# Redesigning a nanobody against a Morus notabilis disease resistance protein

The target, a disease resistance protein from Morus notabilis, possibly one domain of it: MPCLHSLKITKCHNLEKLPDFLQMTPLQNLSIKKSKILQRNVRKGTGKEWYKIFHVPNIQINKKYVQKNGVWIQKDESDDGETSSSE

The starting nanobody, numbered sequentially like the target: QVQLVESGGGLVQAGGSLRLSCAASGRTDSINNSGWFRQAPGKEREFVAAIRVRGGEPYYADSVKGRFTISRDNAKNTVYLQMNSLKPEDTAVYYCAAYVYDPSKKGSGAVYFYWGQGTQVTVSS

Co-folded model of the target and the binder:
Amino acid sequence: MPCLHSLKITKCHNLEKLPDFLQMTPLQNLSIKKSKILQRNVRKGTGKEWYKIFHVPNIQINKKYVQKNGVWIQKDESDDGETSSSE
Amino acid sequence: QVQLVESGGGLVQAGGSLRLSCAASGRTDSINNSGWFRQAPGKEREFVAAIRVRGGEPYYADSVKGRFTISRDNAKNTVYLQMNSLKPEDTAVYYCAAYVYDPSKKGSGAVYFYWGQGTQVTVSS
């Protein structure tokens, strides 16, 4: 009974890898927060773990969508949180 | 709801090339990504390559980067894997995969995986 639609990974500071079965798991939503090593390893293009999750239509890293409804979101489209001059 | 048929496998000497094809039929308008996986004897099925239907962005396993190229003909609903500089460790059954996201399902959308029957690739030394 494949009931897993969503997965949240929070405060897993030493987690480096995702289970291999995720690449064949029909997740709808994935959220990764406060897990710096894993966040680096799932980066599109550079992360060795990205291939396990690229199929997930909704992916959030620290509450920001990197993929929504199956569409990758360019990270530099959001200026609100990036500018260091914000006071 | 999606059927996948692989072709193009065979026996080839190391250093050679093969091109695999995977034709999709059925509800193909729902396919978001197409991909290839492989399974060698005694090993788990592993990712090889995938491509987004929209935008055509490819992704590769590190072991095949620079040697394999995935592409898709959207008009024919066919995904291809061009395999160059083949090595004996590329020997495996190659499976086509389709990743379907259907946002019209009851508020939550549904994600489905579909697999082909597999095609054998054997690389002799």

All structures and binding effects here are model predictions, so experiments might tell a different story.

## Tyrosine 101 to histidine, serine 108 to lysine, valine 111 to isoleucine

In the binder's CDR3 loop, Tyr101 lies against target Pro57 and hydrogen-bonds to Asn69. Ser108 grazes target Gln28, and Val111 meets Pro26, Gln28 and Pro57. Predicted affinity decreases. The mutant cannot be placed reliably, leaving the cause unclear.

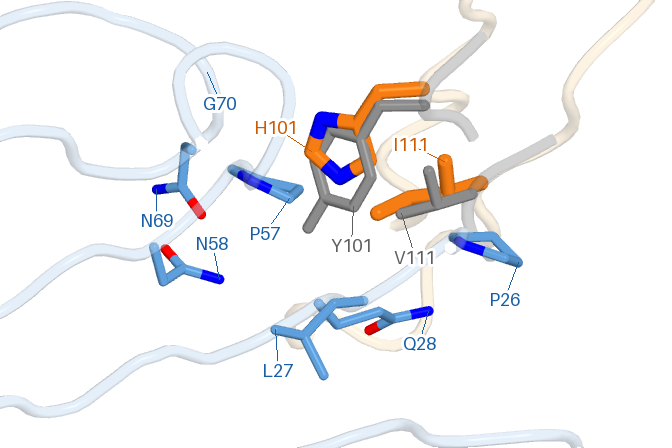
Binder swaps at 101 and 111 near target Pro26, Pro57 and Asn69, with old side chains gray, new ones orange and target residues blue. Here and below, any dashes link polar atoms that lie close in one sampled model; a bond that most other predictions lack is treated as absent in the text.

## Tyrosine 59 to phenylalanine, phenylalanine 113 to asparagine

The binder's Tyr59, in CDR2, rests on target Trp50, while Phe113, in CDR3, covers Met24, Thr25 and His55. This mutant is expected to be a weaker binder. Its pose is uncertain, but small, polar asparagine may cover the methionine poorly.

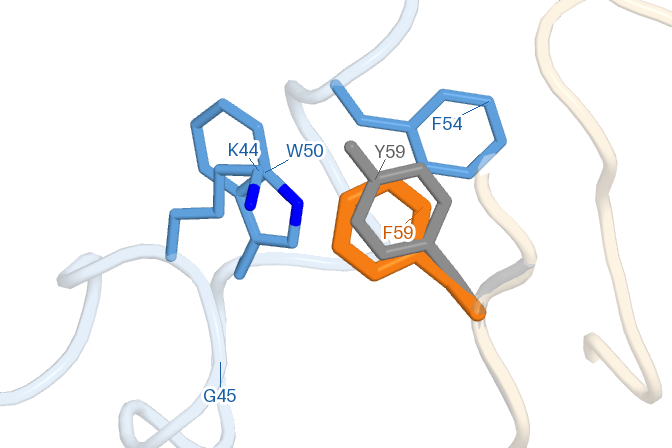
Binder tyrosine 59 to phenylalanine, overlaid on the earlier pose, near target Trp50.

## Tyrosine 101 to glutamine, serine 108 to threonine, glycine 109 to aspartate

Binder Tyr101 touches target Pro57 and Asn69, while Ser108 and Gly109 only brush Gln28. The result is a predicted loss, without a dependable pose. Giving up a ring against the proline could contribute.

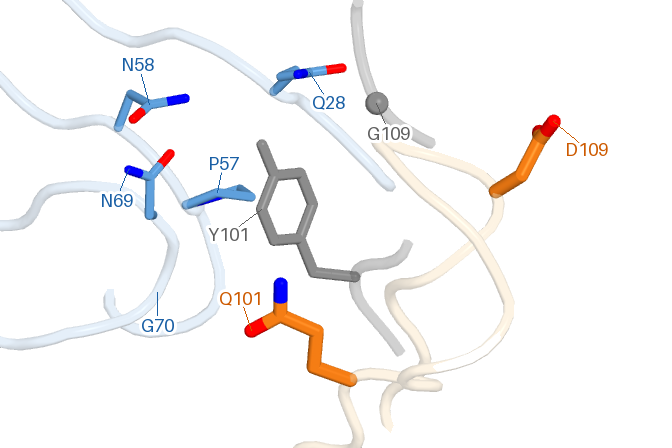
Binder swaps at 101 and 109 near target Gln28, Pro57 and Asn69.

## Asparagine 33 to aspartate, tyrosine 99 to glutamate, serine 108 to threonine

Binder Asn33 (CDR1) and Tyr99 (CDR3) both contact target Phe54. Tyr99 also reaches His55, and Ser108 skims Gln28. Predicted affinity decreases sharply. No trustworthy pose emerges, though burying two negative charges beside a phenylalanine would plausibly be costly.

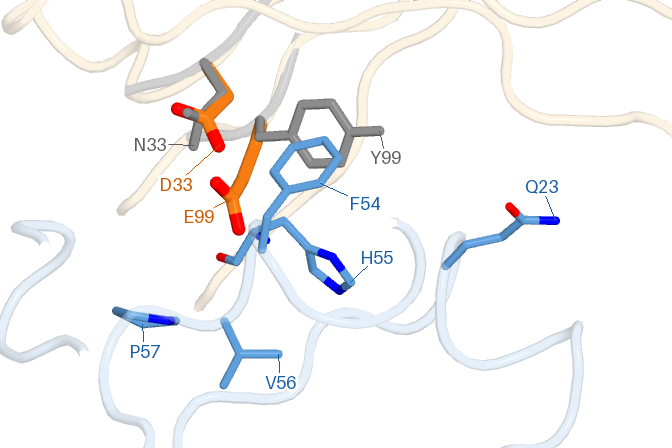
Binder swaps at 33 and 99, overlaid on the earlier pose, near target Phe54 and His55.

## Serine 108 to tyrosine, valine 111 to asparagine, phenylalanine 113 to proline

Binder Ser108 sits at the fringe by target Gln28, Val111 touches Gln28 and both nearby prolines, and Phe113 covers Met24, Thr25 and His55. A weaker binder is expected. The placement is unresolved, but proline may distort the end of CDR3.

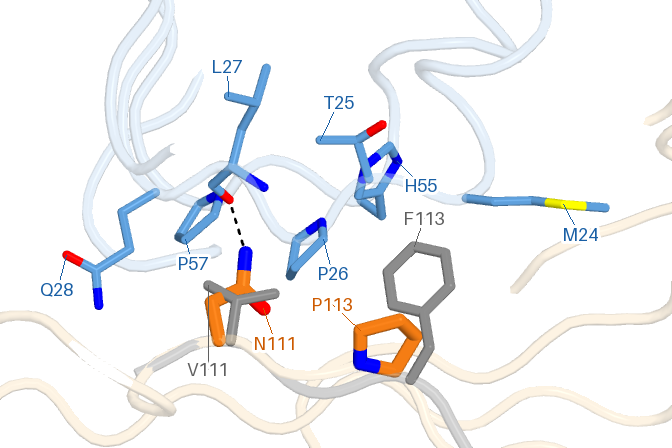
Binder swaps at 111 and 113 near target Met24, Pro26 and Pro57.

## Tyrosine 101 to histidine, valine 111 to histidine, phenylalanine 113 to tyrosine

Binder Tyr101 and Val111 share target Pro57, and Phe113 lies over Met24. The mutant shows a predicted loss. Its pose is too doubtful to explain why, and the running best remains the starting design.

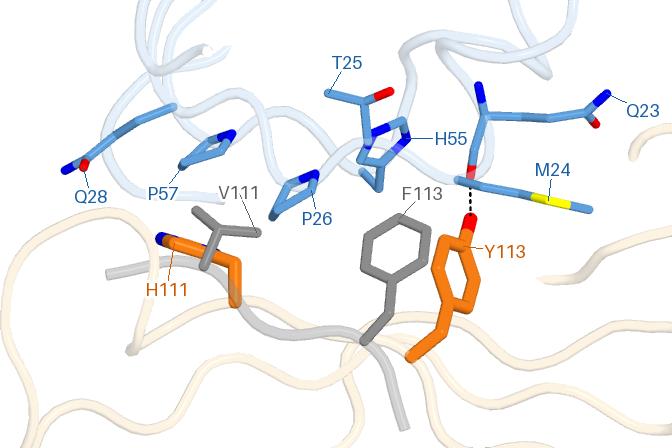
Binder swaps at 111 and 113 near target Met24, Pro26 and Pro57.

## Glycine 55 to threonine, phenylalanine 113 to tyrosine

Binder Gly55, in CDR2, has no lasting target contact, while Phe113 meets target Met24, Thr25 and His55. Predicted affinity increases, making this the running best.

Tyr113 contacts target Gln23 and Met24 and hydrogen-bonds to the Gln23 backbone. Binder Tyr99 gains contact with Pro26 and a bond to the Leu27 backbone. Since Thr55 stays clear of the target, the added hydroxyl at 113 is the likelier, though unproven, cause.

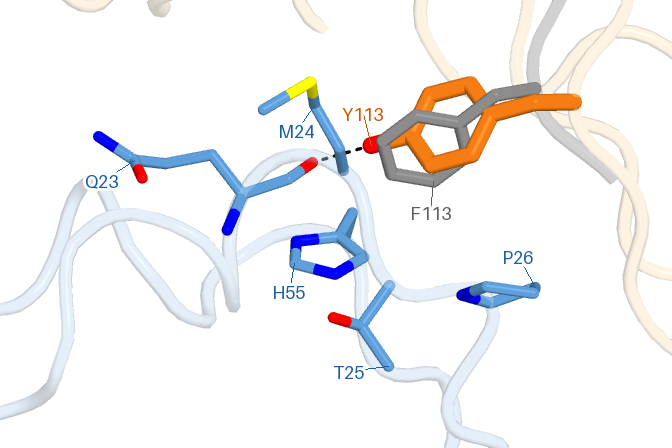
Binder phenylalanine 113 to tyrosine near target Gln23 and Met24.

## Tyrosine 99 to isoleucine, glycine 107 to serine, alanine 110 to histidine

Binder Tyr99 now touches target Pro26, His55 and the Leu27 backbone. Gly107 grazes His5 and Gln28, and Ala110 grazes Gln28. This is a predicted loss. Ile99 keeps only His55, and binder Val111 slips off Gln28. A branched side chain may fit here less well than a flat ring.

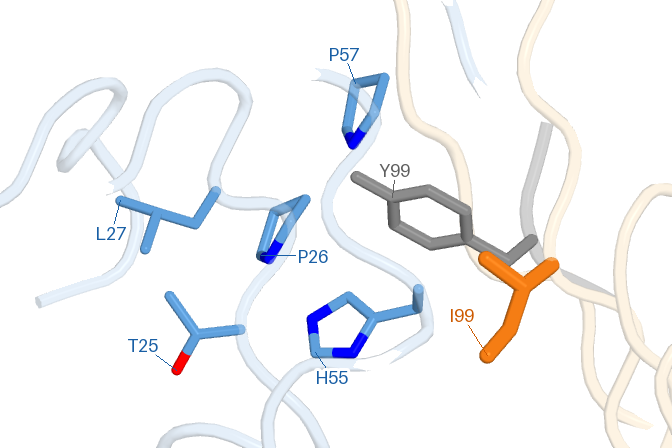
Binder tyrosine 99 to isoleucine near target Pro26, Leu27 and His55.

## Tyrosine 99 to phenylalanine, tyrosine 113 to leucine

These binder tyrosines hydrogen-bond to the target backbone, Tyr99 at Leu27 and Tyr113 at Gln23. The mutant is expected to be a stronger binder and becomes the running best.

Both bonds vanish. Phe99 keeps target His55, Leu113 keeps Met24, and binder Ser108 picks up Cys3. These contacts don't readily explain the gain, though nonpolar side chains may be cheaper to bury here.

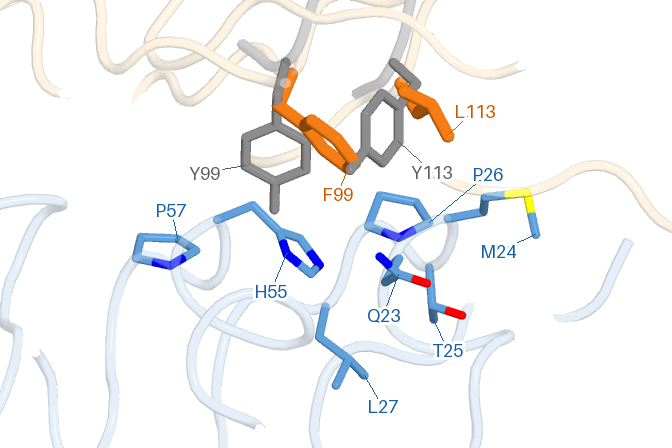
Binder swaps at 99 and 113 near target Met24 and His55.

## Phenylalanine 99 to histidine, tyrosine 101 to glutamine, valine 111 to tryptophan

Binder Phe99 leans on target His55, Tyr101 on Pro57 and Asn69, and Val111 on Pro26 through Gln28 and Pro57. A large predicted loss follows. His99 keeps His55, and Trp111 spreads across both prolines and bonds to the Leu27 backbone, but Gln101 disengages. Added bulk apparently cannot make up for the missing tyrosine.

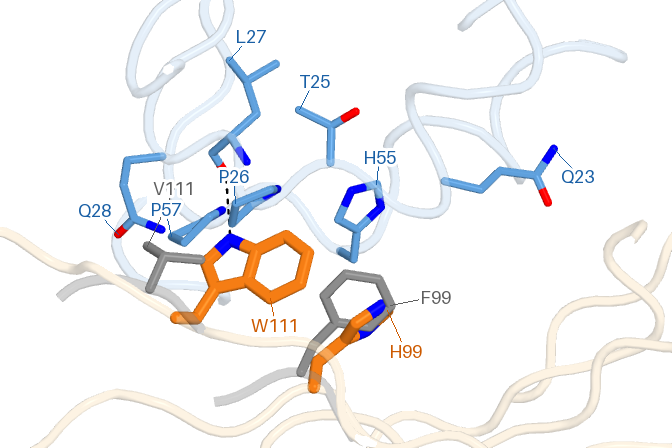
Binder swaps at 99 and 111 near target Pro26, Leu27 and His55.

## Tyrosine 59 to lysine, glycine 107 to tyrosine

Binder Tyr59 sits against target Trp50 and Phe54, while Gly107 brushes His5 and Gln28. The mutant is expected to be a much weaker binder. Lys59 retains only Trp50, and Tyr107 finds no partner. A positive charge probably suits this aromatic patch poorly, especially near target Lys44.

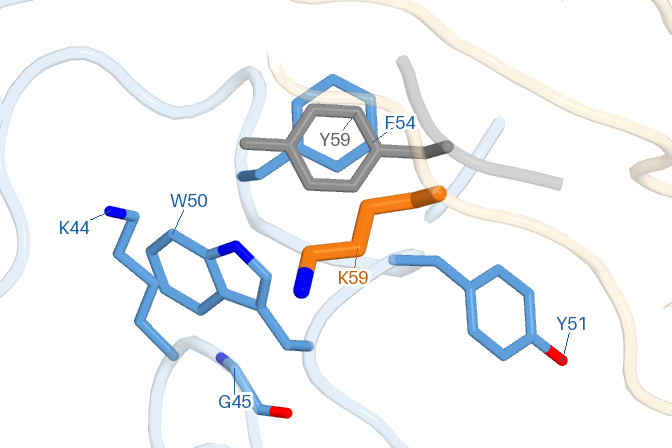
Binder tyrosine 59 to lysine near target Lys44, Trp50 and Phe54.

## Arginine 54 to methionine, tyrosine 101 to methionine, glycine 107 to glutamine

Binder Arg54 skims target Val71, Gly107 skims His5 and Gln28, and Tyr101 contacts Pro57 and bonds to Asn69. Predicted affinity decreases. Met101 still touches both partners but drops the hydrogen bond, and the other new residues make no lasting contact. Nonpolar bulk alone may be insufficient at 101.

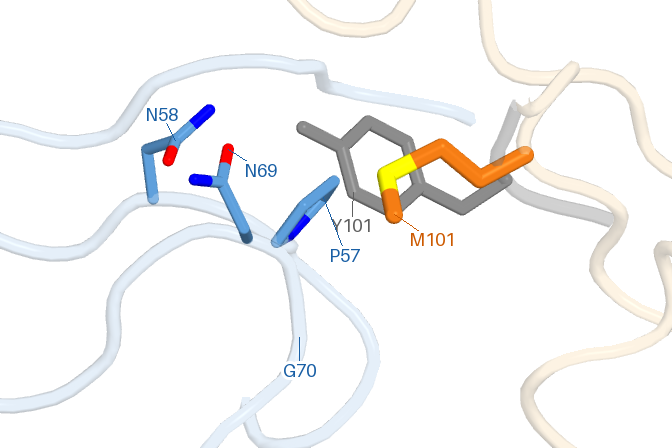
Binder tyrosine 101 to methionine near target Pro57 and Asn69.

## Arginine 52 to serine, glutamate 57 to phenylalanine, tyrosine 112 to phenylalanine

In CDR2, binder Arg52 hydrogen-bonds to target Gln67 and the backbones of Phe54 and Gly70, and Glu57 forms a salt bridge with Lys44. Tyr112 just reaches Pro26. The predicted loss is large. Ser52 falls out of contact, Phe57 merely rests against Lys44, and Phe112 stays peripheral. Removing both polar anchors is the likely cause.

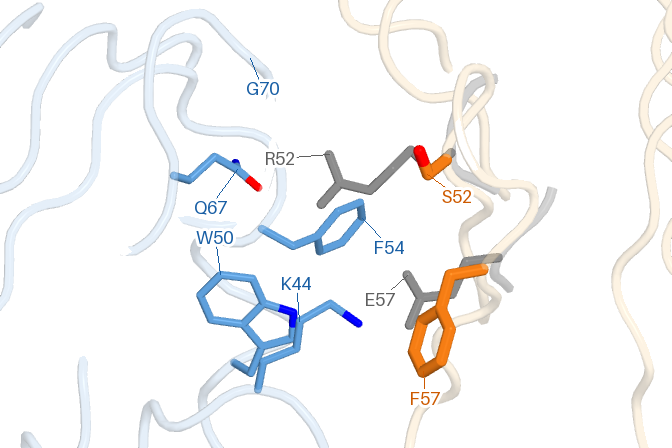
Binder swaps at 52 and 57 near target Lys44, Gln67 and Gly70.

## Glycine 109 to valine, alanine 110 to lysine, valine 111 to asparagine

Binder Gly109 is out of contact, Ala110 brushes target Gln28, and Val111 lies along Pro26 through Gln28 and Pro57. This predicted gain becomes the running best.

Val109 reaches target Pro57 and Asn69, while Lys110 stays marginal. Asn111 keeps both prolines and bonds to the Leu27 and His55 backbones, and binder Tyr101 trades its Asn69 bond for the His55 backbone. Asparagine's amide can both donate and accept hydrogen bonds, which seems to suit these loops. It also appeared in a weaker mutant with Tyr108 and Pro113, so its neighbours probably matter.

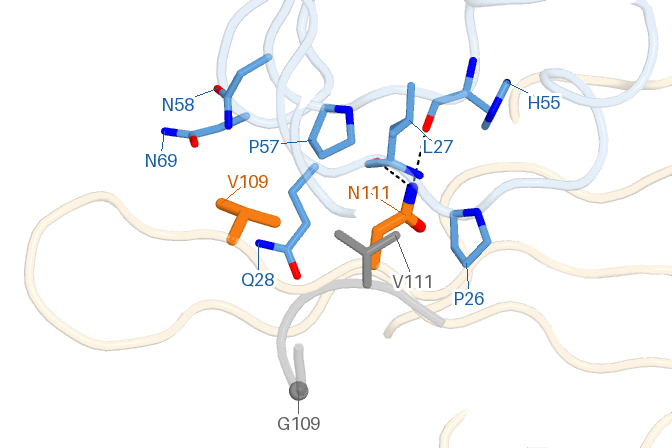
Binder swaps at 109 and 111 near target Leu27, His55 and Pro57.

## Asparagine 32 to tyrosine, arginine 52 to tyrosine, tyrosine 101 to serine

Binder Asn32 grazes target Gly70, Arg52 bonds to Phe54, Gln67 and Gly70, and Tyr101 touches His55, Pro57 and Gly70. Predicted affinity decreases steeply. There is no reliable pose, but replacing two well-connected residues together may be too much.

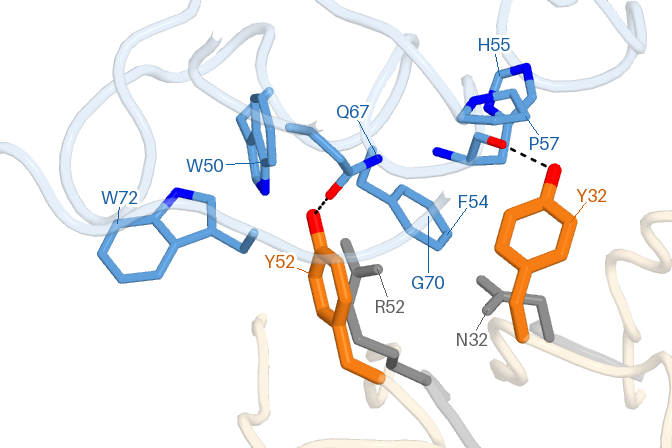
Binder swaps at 32 and 52 near target Phe54, Gln67 and Gly70.

## Tyrosine 59 to leucine, tyrosine 112 to valine

Binder Tyr59 now contacts target Trp50, Tyr51 and Phe54, with a hydrogen bond to Trp50. Tyr112 skims Pro26. Predicted affinity is essentially unchanged, and the running best stays. Leu59 keeps all three aromatic partners without the bond, and Val112 remains peripheral, suggesting that nonpolar coverage matters most at 59.

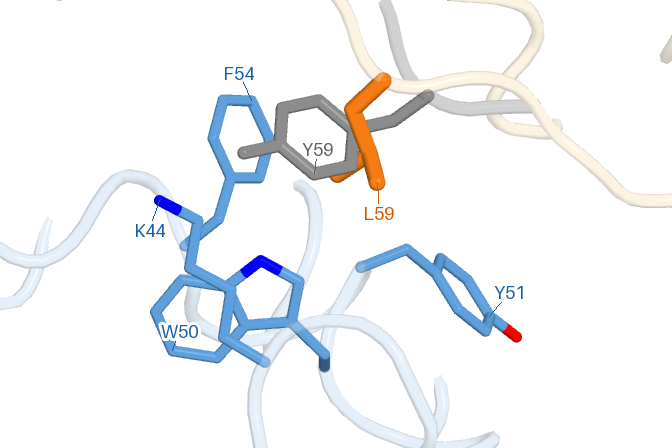
Binder tyrosine 59 to leucine near target Trp50, Tyr51 and Phe54.

## Serine 34 to methionine, arginine 52 to lysine, proline 103 to tyrosine

Binder Ser34 and Pro103 have no lasting target contact, while Arg52 bonds to target Phe54, Gln67 and Gly70. A stronger binder is expected, and all three swaps carry forward.

Lys52 lies against target Phe54 and keeps only the Gly70 bond. Tyr103 takes over Asn69 from binder Val109, and Met34 stays off the target. The new ring may help by extending the interface, but no swap is tested alone.

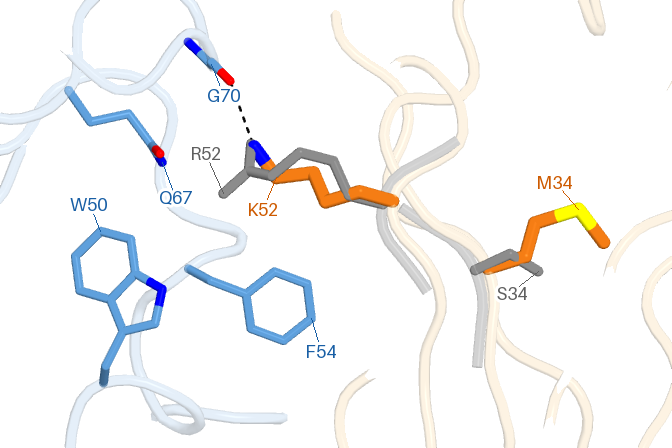
Binder swaps at 34 and 52 near target Phe54 and Gly70.

## What this target wants

That last mutant is the overall best, with a confidently modelled interface and far higher predicted affinity than the start: QVQLVESGGGLVQAGGSLRLSCAASGRTDSINNMGWFRQAPGKEREFVAAIKVRTGEPYYADSVKGRFTISRDNAKNTVYLQMNSLKPEDTAVYYCAAFVYDYSKKGSVKNYLYWGQGTQVTVSS

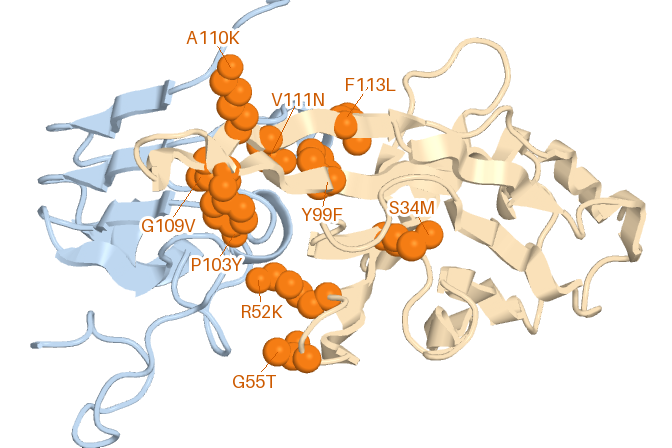
The final complex, with the target pale blue, the binder pale orange and changed side chains as orange spheres.

Swaps always came in groups, so single-position preferences are inferences. The predictions favor nonpolar coverage of target Met24 and Pro26 by binder Phe99 and Leu113, with framework Phe37, Arg45 and Trp115 also meeting Met24. The target's helical Trp50 and Tyr51, with nearby Phe54, suit tyrosine or leucine at binder 59, supported by Asn33, Phe47 and Ala50.

For polar contacts, the predictions favor binder Glu57 opposite target Lys44, lysine or arginine at 52 reaching the Gly70 backbone, and Asn111 bridging the Leu27 and His55 backbones. Binder Tyr101 and Val109 cover target Pro57, and Tyr103 adds Asn69.

They disfavor charges at binder 33, 59 or 99, asparagine or proline at 113, and removing the polar anchors at 52 and 57. Every mutant that replaces Tyr101 is also predicted to bind more weakly.